# Nanobody edits against a mycobacterial acyl carrier protein

The target is acyl carrier protein from Mycobacterium.

Target sequence: MSIRDRVRRYIIEDLKWPDEPSALTDDFSLIEGRVLDSIRVLSLVQFLESEYGIEVRDTEITSQHLDTLARIENYVTTKQAPQGQESG

Starting nanobody, the first template, numbered sequentially along the chain: DVQLVESGGGLVQPGGSLRLSCAASGDIFTINREGWYRQAPGKQRELVATIDYRGSIDYADSVKGRFTISRDNAKNTVYLQMNSLRPEDTAVYYCNAKEWTDSLDVLDYWGQGTLVTVSS

Modelled complex:
């Protein structure tokens, strides 16, 4: 499952996304859509750390990294390199 | 806006103890990290101790085992208990608080500092 798809599922199920799943697109602004705020972002960060085995530093909790599914995927991929890039 | 007011600095003999306090007031959002930094004459400001939003604590190696950071959320106050003080702990100690806005910008606040002098 792609990072975007797994995080989309997390937002729908755990953050109680109120609309149709198809409205949560890869470029939907999670901040402007009020899915994330200064409190709920901490829940997302805990999920990312647990799911992907990364450490999210407080200085990295920014809209540039976290405002959309696409940005979250790019951020997580960057944090996993080179540790997370090798296949079996 | 957040205002930070430090207190508790002073002159103390080597081996002595001081307790610093940092009271926060104003429009407080989600606290990202709080802590203490210090600056000795002619040196750069350095981290002493921080506590993050999860309660995770970091200390500078030079103070581990001697200093303890703690927080009283009901009073919006952060403390630094300094034991077994040494002359090299002499510095101006600054309180810092970092906050997230709902747009995930960081607001960074500093106190004016409190002088700690450790001298016989």
């Amino acid at each position: 499952m792609s990072i975007r798809d797994r995080v989309r599922r997390y937002i729908i199920e755990d953050l109680k996304w109120p609309d149709e799943p198809s409205a949560l697109t890869d470029d939907f602004s999670l901040i402007e859509g009020r899915v994330l705020d200064s409190i709920r972002v901490l829940s997302l960060v805990q999920f990312l750390e647990s799911e992907y085995g990364i450490e999210v530093r407080d200085t990295e909790i920014t809209s540039q990294h976290l405002d959309t599914l696409a940005r979250i995927e790019n951020y997580v991929t960057t944090k996993q390199a080179p540790q997370g890039q090798e296949s079996g | 806006d957040v205002q930070l007011v430090e207190s508790g600095g002073g002159l103390v003999q080597p081996g002595g103890s001081l307790r610093l306090s940092c009271a926060a007031s104003g429009d407080i959002f989600t606290i990202n990290r709080e802590g203490w930094y210090r600056q000795a004459p002619g040196k750069q400001r350095e981290l002493v101790a921080t506590i993050d939003y999860r309660g995770s604590i970091d200390y500078a190696d030079s103070v581990k085992g001697r200093f303890t950071i703690s927080r009283d959320n009901a009073k919006n106050t952060v403390y630094l208990q300094m034991n077994s003080l040494r002359p090299e702990d002499t510095a101006v100690y600054y309180c810092n608080a970092k906050e997230w806005t709902d747009s995930l910008d960081v607001l960074d606040y500093w106190g004016q500092g409190t002088l700690v002098t450790v001298s016989s």

The structures and binding effects described here, however plausible, are computed predictions and not measurements.

1. What does R54K+S56N do to the starting binder? Predicted binding is stronger, and this design becomes the template. In CDR2, Lys54 keeps the salt bridge that Arg54 made with target Glu49 and adds a hydrogen bond to the target's Val56 backbone. Asn56 grazes target Glu55, whereas Ser56 had no steady contact, and binder Tyr53 gains packing against target Asp58. Neither edit can be credited alone.

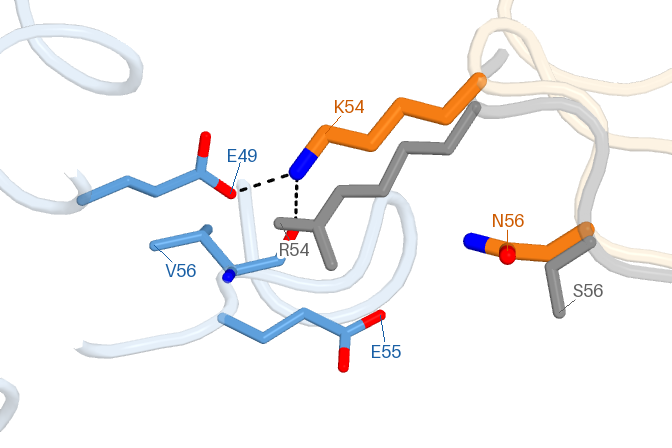
R54K+S56N near target Glu49, Glu55 and Val56, with old side chains in gray, new ones in orange and target residues in blue. These views use one predicted model apiece and draw its polar contacts as dashes; only those that persist from model to model count as bonds in the text.

2. How does Y53A+N56E compare with the template? Predicted affinity falls sharply, and the binder can no longer be placed reliably. Alanine removes the ring that lay against target Leu42, Asp58 and Ile61, while Glu56 brings a negative charge near target Glu55. Lost packing and repulsion could both contribute.

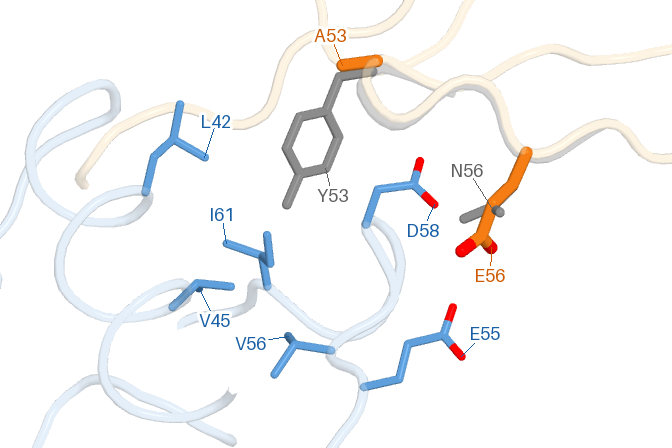
Y53A+N56E laid onto the template's pose, near target Leu42, Glu55, Asp58 and Ile61.

3. What follows from N32Y+D102T? The predicted effect is strongly negative, with no dependable pose. In CDR1, bulky tyrosine replaces an asparagine that only brushed target Asp58. In CDR3, Asp102 sat close to the like charge of target Asp37 but hydrogen-bonded to target Ser38, including its backbone. Threonine removes the repulsion yet may not reproduce those bonds.

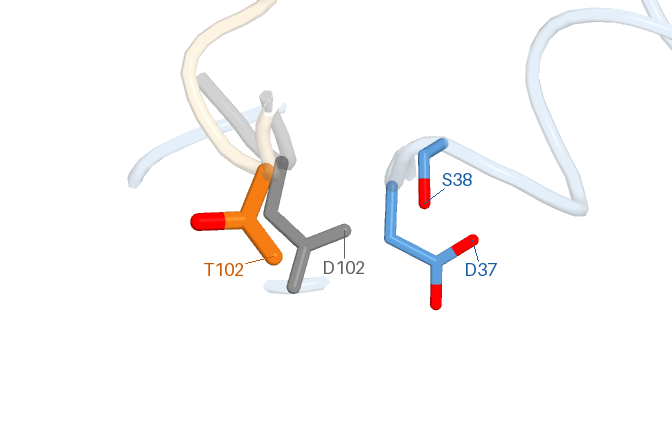
D102T beside target Asp37 and Ser38.

4. Where does Y53K+L104I leave the binder? It is a far poorer predicted binder, and its position is uncertain. Lysine lacks the flat packing face of Tyr53. Leu104, in CDR3, rested against target Ile31, Val41 and Thr62; isoleucine is similarly hydrophobic but branches nearer the backbone, which may alter the fit.

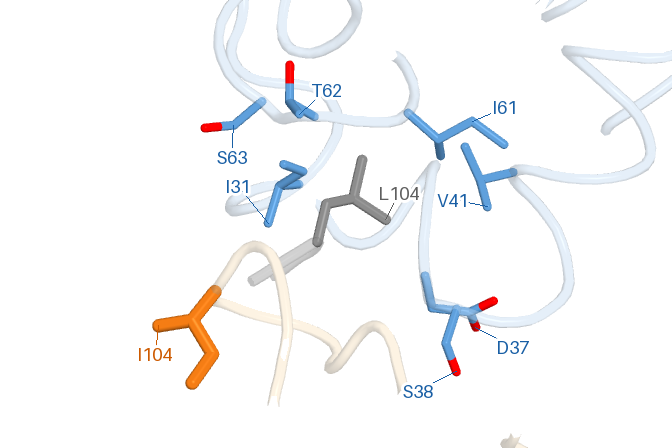
L104I laid onto the template's pose, near target Ile31, Val41 and Thr62.

5. What is the effect of Y53L+W100Y? The pair is expected to hurt badly, and no trustworthy complex emerges. Tyr53 and CDR3's Trp100 both lay against target Leu42, Asp58 and Ile61. Both replacements are smaller, so together they probably cover too little of this shared patch.

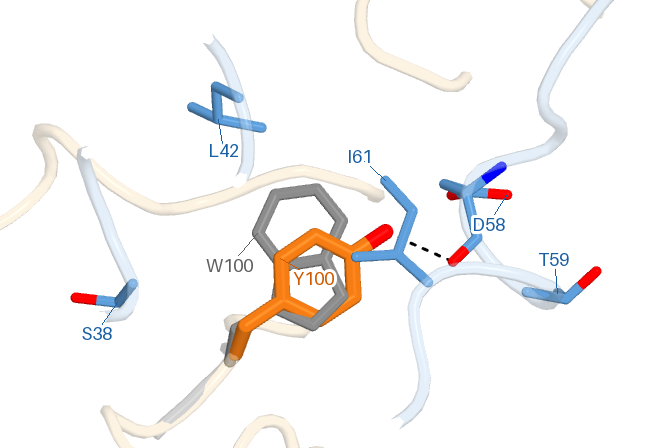
W100Y near target Leu42, Asp58 and Ile61.

6. How does the template respond to D52R+W100Q? Predicted binding is much weaker, and the pose is unresolved. Binder Asp52 sat near the like charge of target Asp58, so arginine looks complementary, though it may crowd neighboring Arg33. Polar glutamine, meanwhile, offers little of the surface that Trp100 presented to target Leu42 and Ile61.

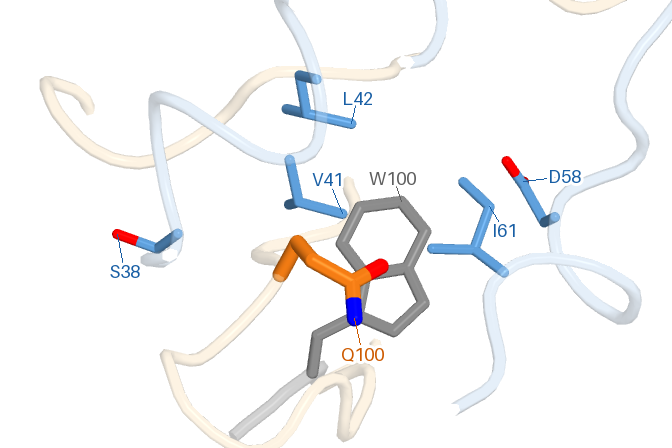
W100Q near target Leu42, Asp58 and Ile61.

7. What happens with Y53I+D102E? Predicted affinity falls steeply, without a credible binding position. Isoleucine keeps position 53 hydrophobic but loses the ring. Glutamate keeps the negative charge near target Asp37, and its extra length may misalign the hydrogen bonds to target Ser38.

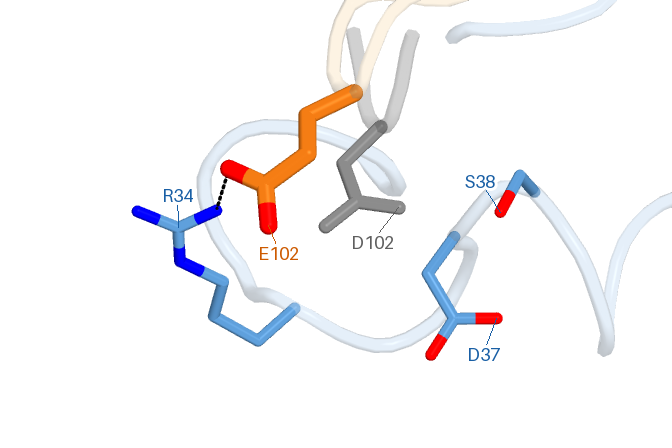
D102E beside target Asp37 and Ser38.

8. How does D102T+S103I fare? It makes a much poorer predicted binder, with no reliable placement. Threonine again replaces the aspartate that bonded to target Ser38. Ser103 only skimmed target Ile31 and Ser63, and the larger isoleucine may not fit there. The two effects cannot be separated.

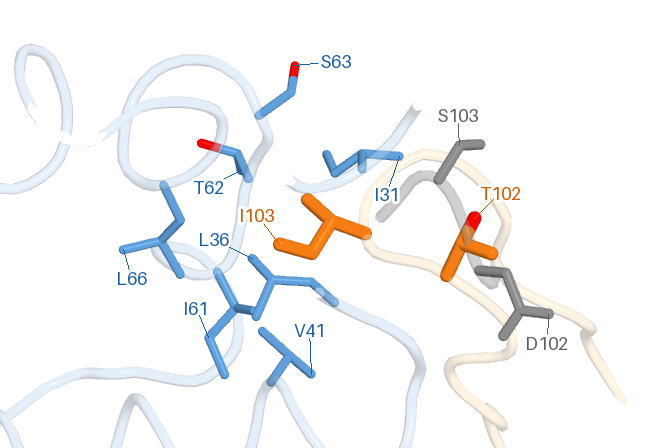
D102T+S103I near target Ile31, Val41, Thr62 and Ser63.

9. What comes of T101V+S103Y? The predicted effect is heavily negative, and the complex is poorly defined. Thr101 touched target Ser38 only lightly, as Ser103 did target Ile31 and Ser63. Such slight contacts do not explain the result; losing a hydroxyl at 101 or adding bulk at 103 might disturb the shape of CDR3.

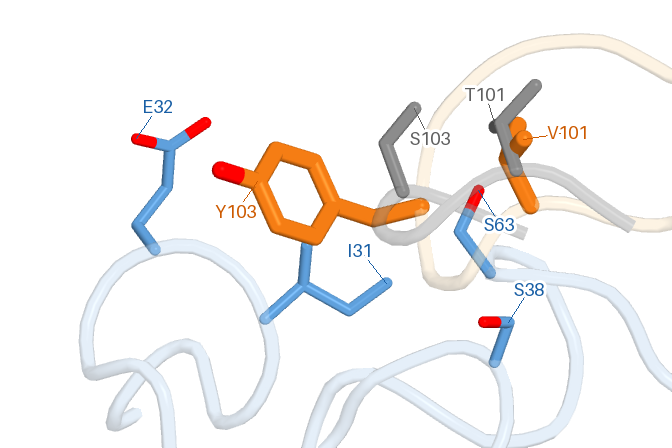
T101V+S103Y laid onto the template's pose, near target Ile31, Ser38 and Ser63.

10. What does R33Q+Y53H change? Predicted binding is far weaker, and no convincing pose remains. Neutral glutamine cannot replace the salt bridge from CDR1's Arg33 to target Asp58. Histidine retains a ring at 53, but a smaller, more polar one that may suit target Leu42 and Ile61 less well.

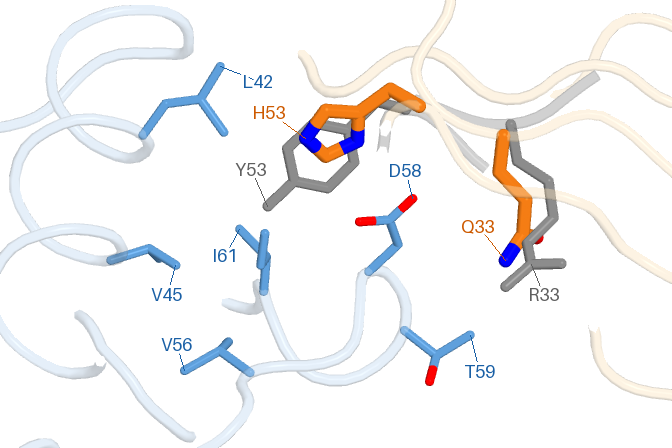
R33Q+Y53H near target Leu42, Asp58 and Ile61.

11. How does N32Q+D52N compare? Predicted affinity rises, and both edits pass into the template. Where Asn32 only brushed target Asp58, the longer Gln32 lies against it and hydrogen-bonds to its backbone. Asn52 sheds the like charge and settles against the same residue. Binder Trp100 also gains a hydrogen bond to the target's Ile61 backbone. Added bonding and reduced repulsion plausibly both matter.

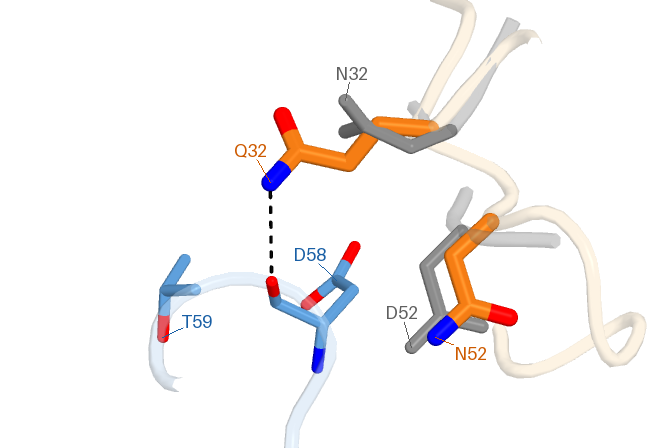
N32Q+D52N beside target Asp58 and Thr59.

12. What is the result of I31V+E99F? The predicted effect is positive, making this design the template. Neither binder position, 31 in CDR1 or 99 in CDR3, contacts the target steadily before or after, and Asn52 loses its packing against target Asp58. The contacts therefore do not explain the gain. Removing a negative charge near an acidic target, or subtly reshaping the loops, might.

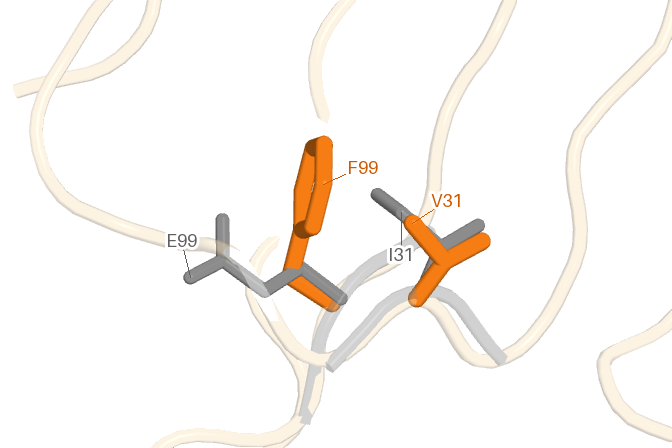
I31V+E99F, with no target residue close enough to be drawn.

13. How does Q32N+L104S affect the binder? These edits are expected to hurt greatly, leaving its placement in doubt. Position 32 returns to the shorter side chain, which earlier lacked the bond to the target's Asp58 backbone. Small, polar serine is unlikely to fill the space Leu104 occupied against target Ile31, Val41 and Thr62.

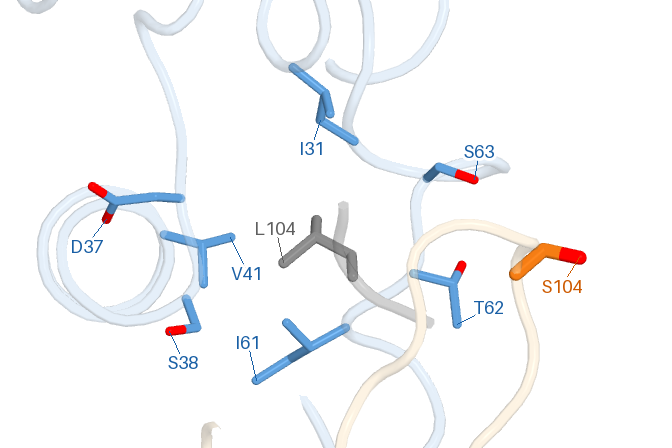
L104S laid onto the template's pose, near target Ile31, Val41 and Thr62.

14. What does N52A+Y53R do? Predicted binding is weaker. Ala52 grazes target Asp58 much as Asn52 did. Arg53 still lies against target Leu42 but loses the tyrosine's contacts with target Asp58 and Ile61. Its long side chain seems to replace only part of the ring's surface, although the edits are not tested separately.

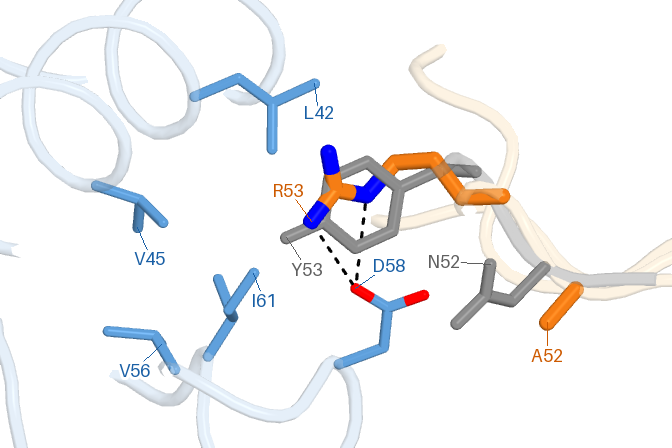
N52A+Y53R near target Leu42, Asp58 and Ile61.

15. What happens with R33W+L104I? Predicted affinity falls a long way. Trp33 only skims target Asp58, where Arg33 formed a salt bridge. Ile104 keeps the leucine's contacts and also reaches target Asp37 and Ile61. The lost bridge is a plausible cause, but both designs containing Ile104 fare badly, so its extra contacts are no evidence of a better fit.

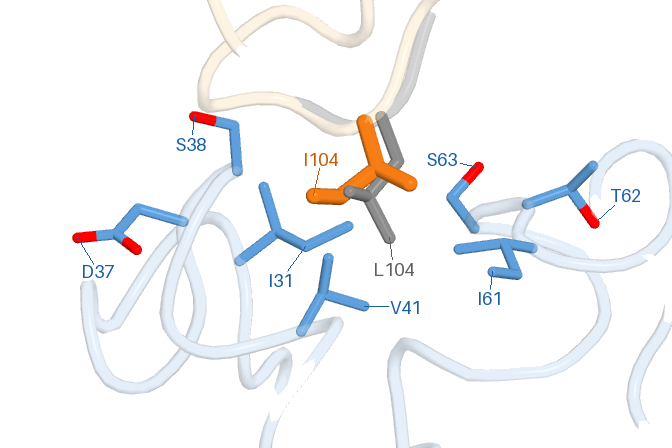
L104I among target Ile31, Asp37, Val41, Ile61 and Thr62.

16. How does R33T+N52Q fare? It is a poorer predicted binder. Thr33 hydrogen-bonds to target Asp58 in place of the salt bridge, while Gln52, like Asn52, meets that residue only lightly. A neutral hydrogen bond may be an incomplete substitute for the charge pair.

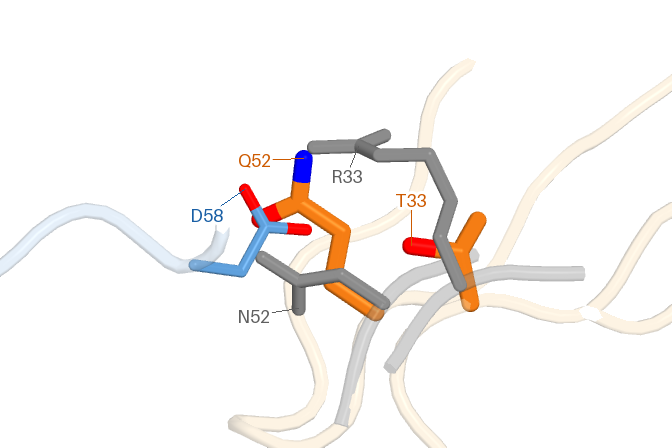
R33T+N52Q beside target Asp58.

17. What follows from N52D+K54P? The predicted effect is negative. Asp52 restores the like charge near target Asp58. Pro54 makes no steady contact, giving up both the lysine's salt bridge to target Glu49 and its hydrogen bond to the target's Val56 backbone. Either change could account for the decline.

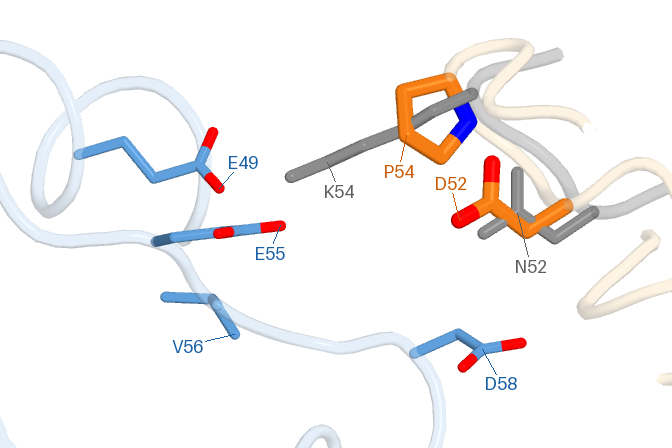
N52D+K54P near target Glu49, Val56 and Asp58.

The best design overall is design 12, which carries I31V+N32Q+D52N+R54K+S56N+E99F. Its predicted binding is far stronger than the starting nanobody's, and its interface is modelled with confidence.

Final sequence: DVQLVESGGGLVQPGGSLRLSCAASGDIFTVQREGWYRQAPGKQRELVATINYKGNIDYADSVKGRFTISRDNAKNTVYLQMNSLRPEDTAVYYCNAKFWTDSLDVLDYWGQGTLVTVSS

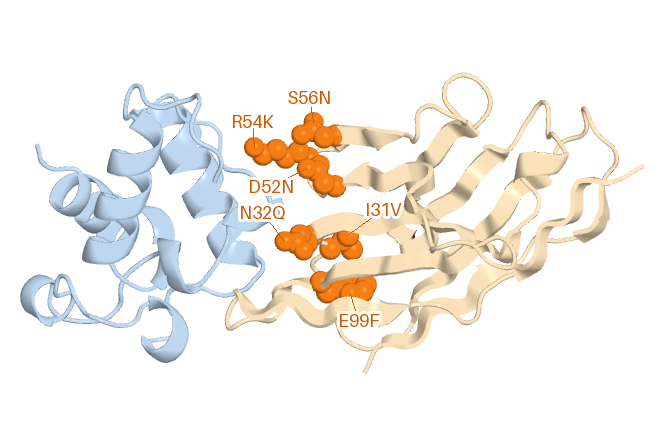
The whole final complex, with the target in pale blue, the binder in pale orange and side chains that differ from the start as orange spheres.

For this target, the predictions favor hydrophobic packing combined with well-placed charges, with the caution that every edit is tested as part of a pair. Binder Tyr53 and Trp100 supply large aromatic faces for target Leu42, Asp58 and Ile61, and Leu104 suits target Ile31, Val41 and Thr62. Positive side chains meet the target's acids: Arg33 pairs with Asp58 and Lys54 with Glu49. Binder Gln32 reaches the target's Asp58 backbone, and neutral Asn52 avoids repelling that residue. Binder Thr30 and Asp102 hydrogen-bond to target Ser38, the aspartate doing so despite the nearby like charge of target Asp37.

The predictions argue against replacing either aromatic residue, removing the positive charge at binder position 33 or 54, and placing an acid at 52. They also discourage adding bulk at 103 and making even conservative-looking swaps at 102 or 104.